The binder covers a largely basic surface on a bacterial IS1595 family transposase, where helices rich in arginine and lysine meet a loop near the C-terminus, with two tryptophans lying among the charges.

Target sequence: MRIENFDLNEIYKKFPDRAACTVFLEKIRWSNNPICPYCKLRKASPLPNELRHHCNICNSSYSVTSGTIFHRSHLPLQKWFFAICLVLNSGKFISTRRLAKYLRVNKDTAWSMMVKIRRFLFENRELLFEIAKVAENNGGGTLNTGKNIWPKR

Starting minibinder: MRKFSKSLVDAFESMLSEAEEAGFSNKSLYRGFREYLPDDPDVDEFFDYFLKYVKPGKITLRDLVR

This is the structural model for those sequences.
């Protein structure tokens, strides 16, 4: 599926399942060296069948989604990645109804996702831009949020 | 009448426009507004002013800007 400056088929190719999405997030958030969200230390053992890590200091279990809009979401990470790309589409506003149509989710779900993405854009835009670059036609060219930014709080 | 920051009112105005276009209730709009500004202490009072004064047409959203 192509939307102006994005080829969303690249998301599907690059991220065929939740594990692929998780590995990508671990690369960009942690440089593949997990950080415990509770004690902030890098003393972890992998829990490989769960896509999670065990903190050897505070004994908590955590994943790379902690502290992101993905945390505790039951939606596939691929749909989050698609939504991020659609919201970051340069020069083109996307409505809640159109987002719901593209993602094949109900409008309440699309509304919740859009609110969270737009909020997170001011908290950690670099993460969102790294995801969108995978689908961008110009290979890291002119990402811009255009008319899809709400005012910063 | 109390006034609110321009950024708060602008954020709400954008969300209201999208919520109306999509046909969301005031309850859904409120929940989204709180999620967007989870730590803003003025959200609840602002939304009460919206329902009481703006929605009935007594004032405009711009009238609430400081």
């Amino acid at each position: 599926m192509r939307i102006e400056n994005f080829d969303l088929n690249e998301i599907y190719k690059k991220f065929p399942d939740r594990a692929a999405c998780t590995v990508f997030l671990e690369k960009i958030r942690w440089s593949n060296n997990p950080i415990c969200p509770y004690c902030k230390l890098r003393k972890a053992s992998p829990l490989p069948n769960e896509l999670r890590h065990h903190c050897n200091i505070c004994n908590s279990s955590y994943s790379v989604t902690s502290g992101t809009i993905f945390h505790r979401s039951h939606l596939p990470l691929q749909k989050w990645f698609f939504a991020i790309c659609l919201v970051l589409n340069s020069g083109k506003f996307i409505s809640t109804r159109r987002l719901a149509k593209y993602l094949r989710v109900n409008k309440d779900t699309a509304w919740s996702m859009m609110v969270k993405i737009r909020r997170f854009l001011f908290e950690n835009r670099e993460l969102l831009f790294e995801i969108a670059k995978v689908a961008e036609n110009n290979g890291g060219g002119t990402l811009n949020t255009g008319k899809n930014i709400w005012p910063k709080r | 009448m109390r006034k609110f920051s321009k950024s708060l009112v602008d954020a709400f105005e954008s969300m209201l426009s999208e919520a109306e276009e999509a046909g969301f209730s005031n309850k859904s709009l409120y929940r989204g507004f709180r999620e967007y500004l989870p730590d803003d202490p003025d959200v609840d009072e602002f939304f009460d002013y919206f329902l009481k004064y703006v929605k009935p047409g007594k004032i405009t959203l711009r009238d609430l800007v400081r």

All structures here are predicted, and each outcome comes from comparing modelled interfaces, with nothing measured. The binder has 66 residues, so every higher residue number belongs to the target, and all the lower ones mentioned are the binder's. Each trial makes one or two replacements in the parent, the best design up to that point.

## Trial 1: Ala19

Once Ala19 is changed to Pro, the binder is predicted to grip the target far more loosely than the parent does. Ala19, in the binder's first helix, rests against the target's Trp111, and the variant has no reliable bound position. Proline lacks the amide hydrogen a helix needs, so it probably distorts this segment. Alanine stays.

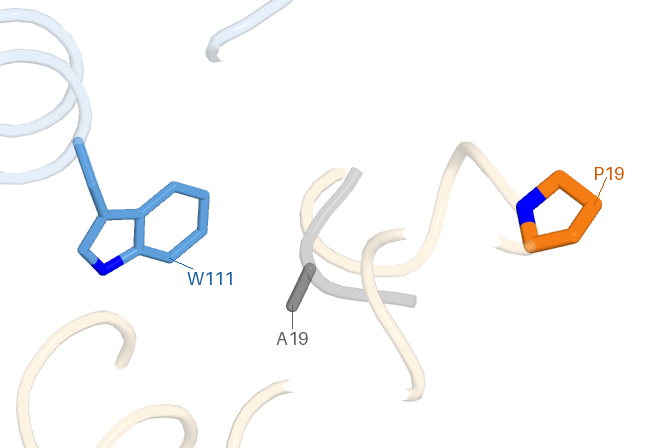
Ala19 to Pro beside Trp111, with the variant laid onto the parent's pose, the old side chain gray, the new one orange and the target blue. Dashes in these pictures mark polar contacts in a single prediction; the text goes by what most predictions agree on, which may be fewer bonds.

## Trial 2: Glu18

The Glu18 to Leu variant's predicted affinity falls sharply. Glu18 lies against Phe93 and Trp150, hydrogen-bonds to that tryptophan and forms a salt bridge with Arg118. With leucine, the binder cannot be placed with confidence, plausibly because a hydrocarbon side chain can make neither polar interaction. The parent stands.

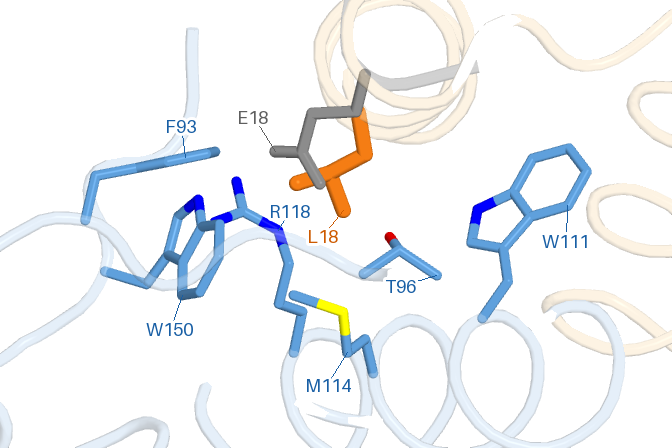
Glu18 to Leu among the target's Phe93, Trp111, Arg118 and Trp150.

## Trial 3: Met15 and Pro38

Against the parent, Met15 to Leu with Pro38 to Glu is computed to be far worse. Met15 spans Trp111 and Trp150, while Pro38, in the loop after the second helix, leans on Arg119. No convincing complex emerges. Leucine may lack the reach, or the loop may need proline's stiffness, but the effects cannot be separated. Neither replacement is kept.

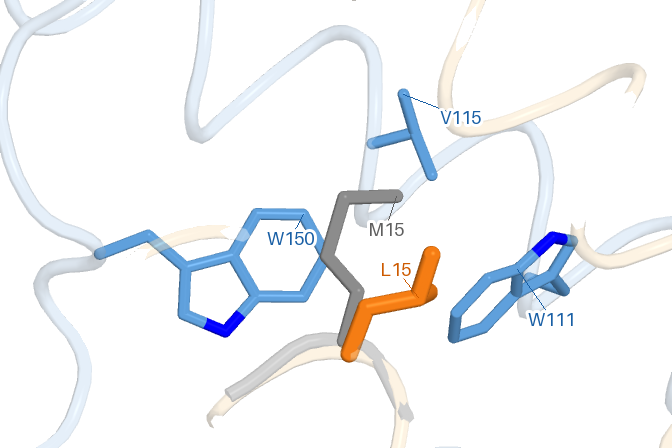
Met15 to Leu, laid onto the parent's pose, with the target's Trp111, Val115 and Trp150.

## Trial 4: Leu37

With Leu37 changed to Met, the binder is expected to hold the target more tightly than the parent does. Both side chains sit against Arg153, so the contacts do not explain the gain, although flexible methionine may fit along the arginine more easily. Met37 is carried forward.

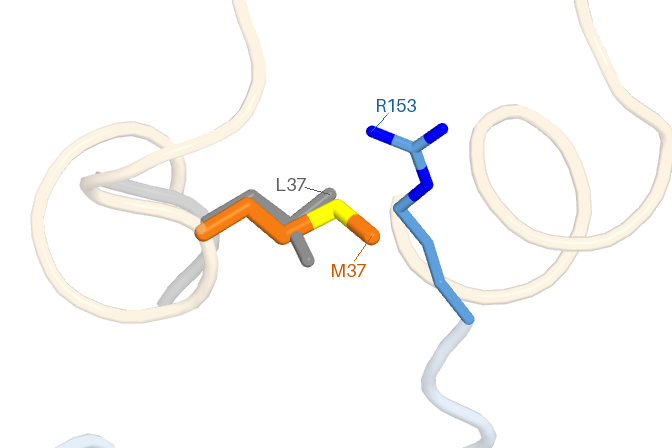
Leu37 to Met next to the target's Arg153.

## Trial 5: Phe24

The Phe24 to Ile variant's modelled affinity rises. From the loop between the first two helices, phenylalanine touches Thr96, Lys107, Asp108 and Trp111, whereas isoleucine keeps only Lys107 and Trp111. Nearby, Glu18 gains hydrogen bonds to the side chain and backbone of Thr96 and packs against Trp111, while Ala22 loses its backbone hydrogen bonds to Arg97 and Lys107. The smaller side chain may let Glu18 settle more favorably. Ile24 joins Met37 in the parent.

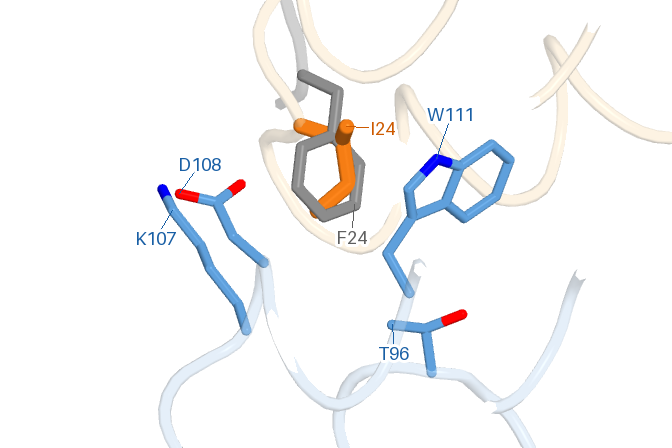
Phe24 to Ile with the target's Thr96, Lys107, Asp108 and Trp111.

## Trial 6: Gly23 and Tyr36

Compared with this parent, Gly23 to Glu with Tyr36 to Asp is predicted to be much worse. Tyr36, on the second helix, nestles among Arg118, Arg119, Phe122 and Trp150 and hydrogen-bonds to the backbone of Trp150 and Pro151. Aspartate only grazes Arg119. Glu23 trades glycine's backbone hydrogen bond to Lys107 for a salt bridge with Arg97, while the bridges from Glu21 to Arg97 and Glu18 to Arg118 disappear. Losing the ring is a likely cause, though not isolated here, and both replacements are dropped.

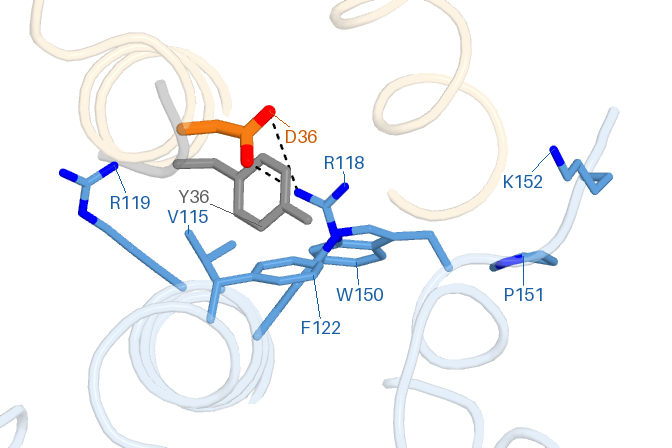
Tyr36 to Asp among the target's Arg118, Arg119, Phe122, Trp150 and Pro151.

## Trial 7: Ala22 and Glu35

Changing Ala22 to Lys and Glu35 to Ala is expected to loosen the binder's grip greatly. In the parent, Ala22 touches Thr96, and Glu35 lies across Val115 and Lys116 while pairing with Arg119. The variant has no dependable binding position. Adding a positive charge and removing a negative one could each hurt on so basic a surface. The parent is unchanged.

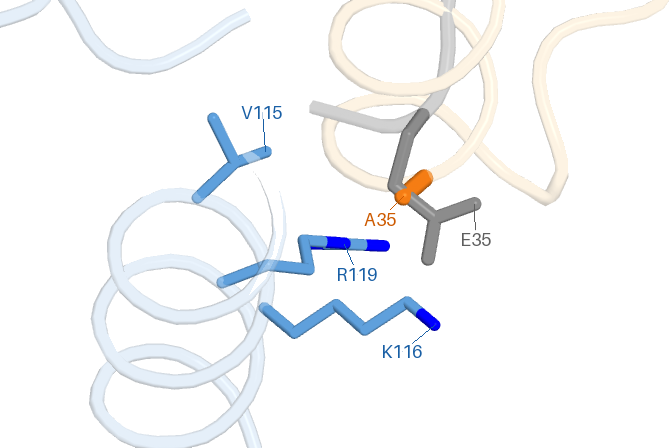
Glu35 to Ala facing the target's Val115, Lys116 and Arg119.

## Trial 8: Met37 and Pro38

Predicted affinity is maintained with Met37 to Leu and Pro38 to Ser. Met37 has no consistent target contact in the current parent, and leucine only brushes Arg119 and Lys152. Serine swaps proline's packing against Arg119 for a hydrogen bond, and Glu35 gains a salt bridge with Lys116. These polar gains may offset the return to leucine. The parent keeps Met37 and Pro38.

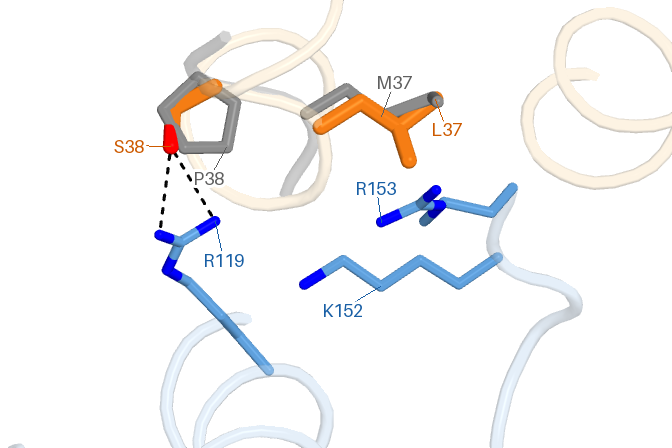
Met37 to Leu and Pro38 to Ser near the target's Arg119, Lys152 and Arg153.

## Trial 9: Glu18 and Tyr36

Set beside the parent, Glu18 to His with Tyr36 to Leu is computed to be far worse. Both original residues engage Arg118 and Trp150, and without them the binder's placement is uncertain. Histidine lacks the negative charge, and leucine has neither tyrosine's ring nor its hydroxyl, so either could be responsible. Neither goes forward.

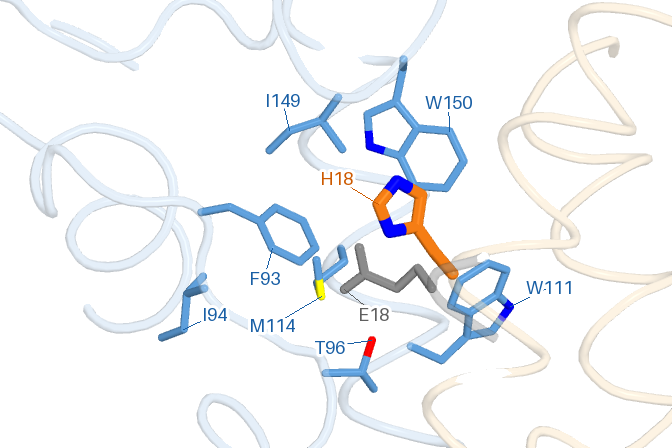
Glu18 to His among the target's Phe93, Thr96, Trp111 and Trp150.

## Trial 10: Glu18 and Ile24

Once Glu18 goes to Gln and Ile24 to Val, the modelled grip is far looser than the parent's. Valine keeps isoleucine's contacts with Lys107 and Trp111. Glutamine still touches Phe93 and Trp150 and hydrogen-bonds to Thr96, but its bond to the target backbone shifts from Thr96 to Ile94, and it loses both Trp111 and the Arg118 salt bridge. Since glutamine is close to glutamate in shape, the missing charge is the likeliest explanation. The pair is discarded.

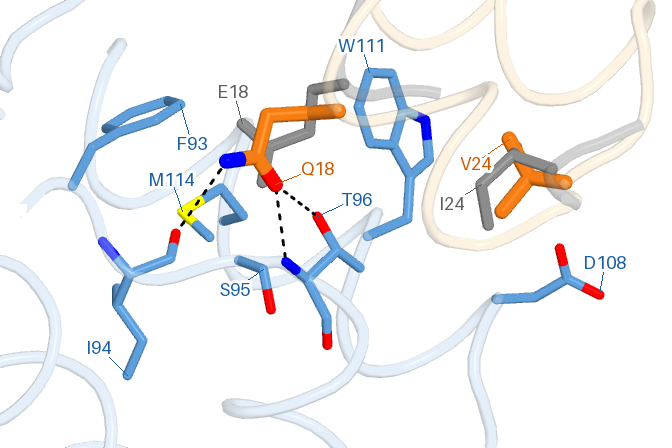
Glu18 to Gln and Ile24 to Val with the target's Phe93, Ile94, Thr96 and Trp111.

## Trial 11: Ala22 and Ile24

The variant with Ala22 to Leu and Ile24 to Val has about the parent's predicted affinity. Leucine reaches beyond Thr96 to Arg97, Lys107 and Trp111, but Glu18 loses Phe93 and its bond to the Thr96 backbone, and Glu21 loses its bridge to Arg97. Valine again preserves the contacts at position 24, and its tolerance here points to Gln18 as the trouble in the previous trial. The parent stays.

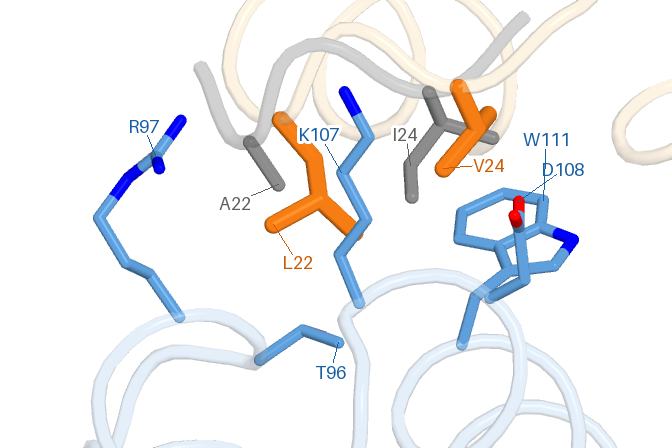
Ala22 to Leu and Ile24 to Val beside the target's Thr96, Arg97, Lys107 and Trp111.

## Trial 12: Glu35

Relative to the parent, Glu35 to Pro is predicted to be much worse. Proline touches Arg119 but gives up the salt bridge and the packing against Val115 and Lys116, and neighboring Tyr36 comes away from Arg118. Lost charge and a disturbed second helix may both contribute. Glu35 is retained.

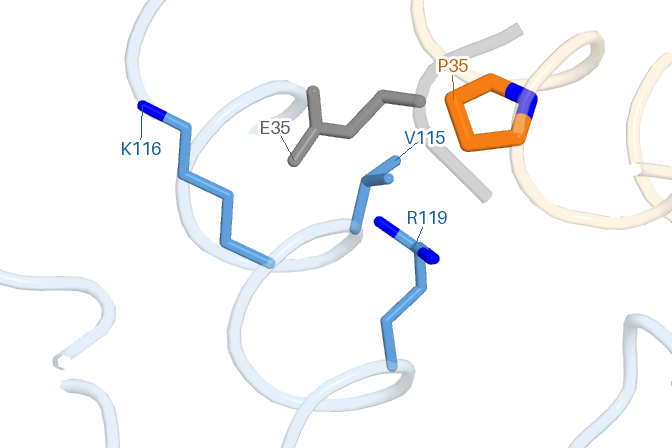
Glu35 to Pro opposite the target's Val115, Lys116 and Arg119.

## Trial 13: Ala22

With Ala22 to Leu alone, the binder is expected to grip about as tightly as the parent. Leucine keeps Thr96, adds Arg97 and makes a backbone hydrogen bond to Lys107. Glu18 again loses Phe93 and the Thr96 backbone, while Tyr36 exchanges Phe122 for Val115. Extra bulk here seems to cost as much as it brings, and Ala22 remains.

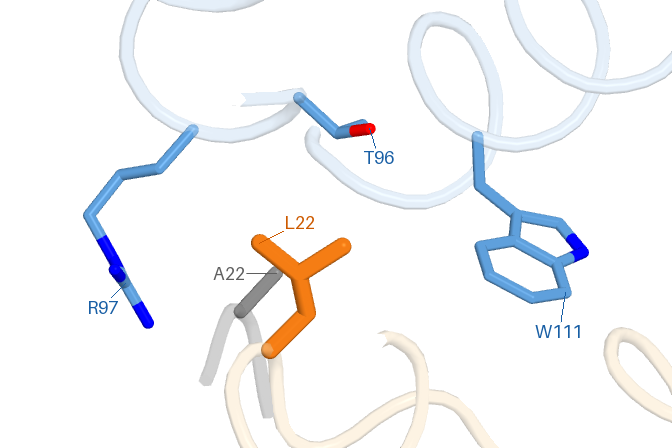
Ala22 to Leu near the target's Thr96, Arg97 and Trp111.

## Trial 14: Leu29 and Glu35

Computed affinity drops steeply with Leu29 to Ser and Glu35 to Gln. In the parent's second helix, Leu29 helps cover Trp111 and Glu35 pairs with Arg119. The variant yields no trustworthy complex. Serine offers little hydrophobic surface and glutamine no charge, so either loss could matter. Both replacements are left behind.

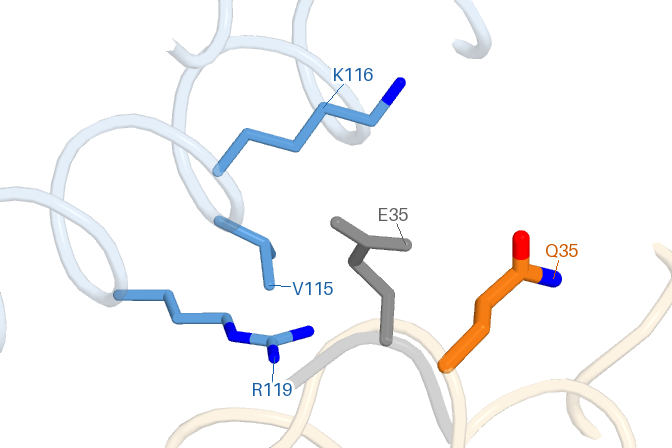
Glu35 to Gln with the target's Val115, Lys116 and Arg119.

## Trial 15: Ser14 and Ser28

Against the parent, Ser14 to Met with Ser28 to Val is modelled as roughly equivalent. Methionine extends the packing at position 14 from Trp150 to Pro151. Valine gives up Ser28's hydrogen bonds to Asp108 and Trp111 and scarcely reaches either, while Glu18 loses its Thr96 hydrogen bonds and Trp111 contact. Added packing perhaps balances these losses. Both serines stay.

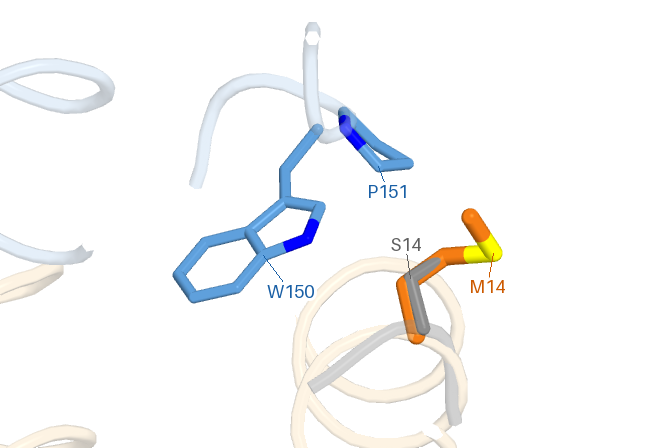
Ser14 to Met beside the target's Trp150 and Pro151.

## Trial 16: Tyr36

Once Tyr36 is changed to Glu, the binder is predicted to hold on far more loosely. Glutamate only skims Arg118, Arg119 and Trp150 and makes neither of tyrosine's hydrogen bonds to the target backbone. Ser14 also loses Trp150, and Glu18 loses its bridge to Arg118. As the aspartate variant hinted, even beside two arginines an acid seems a poor substitute for the ring and hydroxyl. Tyrosine is kept.

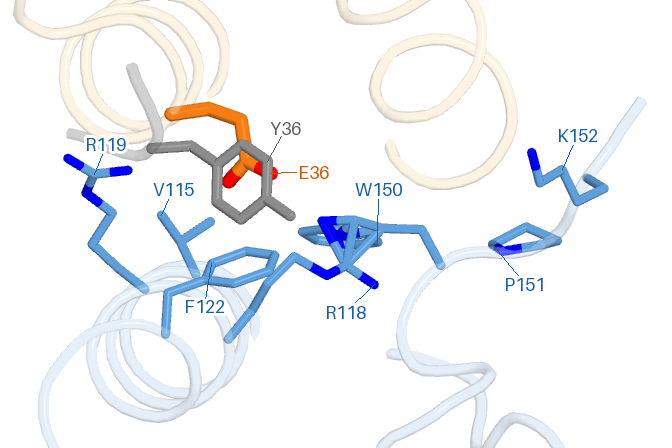
Tyr36 to Glu among the target's Arg118, Arg119, Phe122, Trp150 and Pro151.

## Trial 17: Ala11 and Glu21

Predicted affinity increases with Ala11 to Val and Glu21 to Asp, both in the first helix. Valine packs against Pro151, which alanine hardly reaches. Aspartate keeps the salt bridge to Arg97 without the backbone hydrogen bond, and Glu35 gains a bridge to Lys116. Fuller packing at Pro151 may help, but neither replacement is tested alone. Both are carried forward.

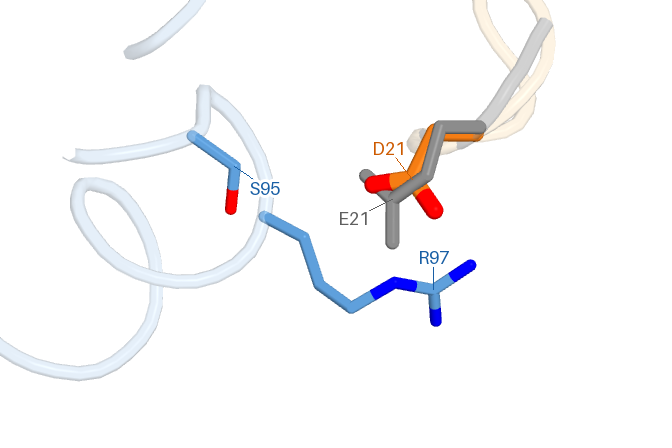
Glu21 to Asp near the target's Ser95 and Arg97.

## The resulting design

The best design overall carries Ala11 to Val, Glu21 to Asp, Phe24 to Ile and Leu37 to Met. Its interface is modelled with confidence, and it is predicted to bind far better than the starting design.

Final sequence: MRKFSKSLVDVFESMLSEAEDAGISNKSLYRGFREYMPDDPDVDEFFDYFLKYVKPGKITLRDLVR

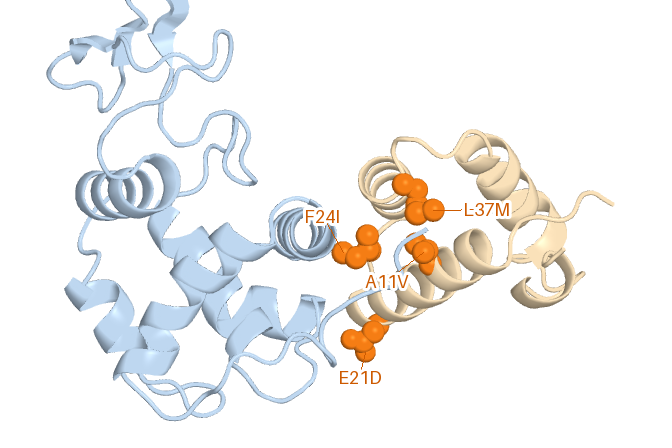
The whole final complex, with the target pale blue, the binder pale orange and side chains that differ from the start as orange spheres.

The predictions favor a binder that covers the target's Trp111 and Trp150 and places acids against the surrounding arginines. The clearest requirements are glutamate at 18, pairing with Arg118, and tyrosine at 36, packing by Arg118 and Arg119 while bonding to the backbone of the target's loop. Glutamate at 35 also appears important, since every variant without it fares far worse, though only proline is tested alone. Met15, Ala19, Ile24 and Leu29 supply the hydrophobic cover for Trp111, with a branched aliphatic side chain preferred to phenylalanine at 24.

Around this core, the predictions favor methionine at 37 and the pairing of valine at 11 with aspartate at 21, while positions 14, 22, 28 and 38 allow some variation without benefit. They argue against proline in the contacting helices, removing the charge at 18 or 35, and trading the ring at 36 for an acid merely because the surface is basic.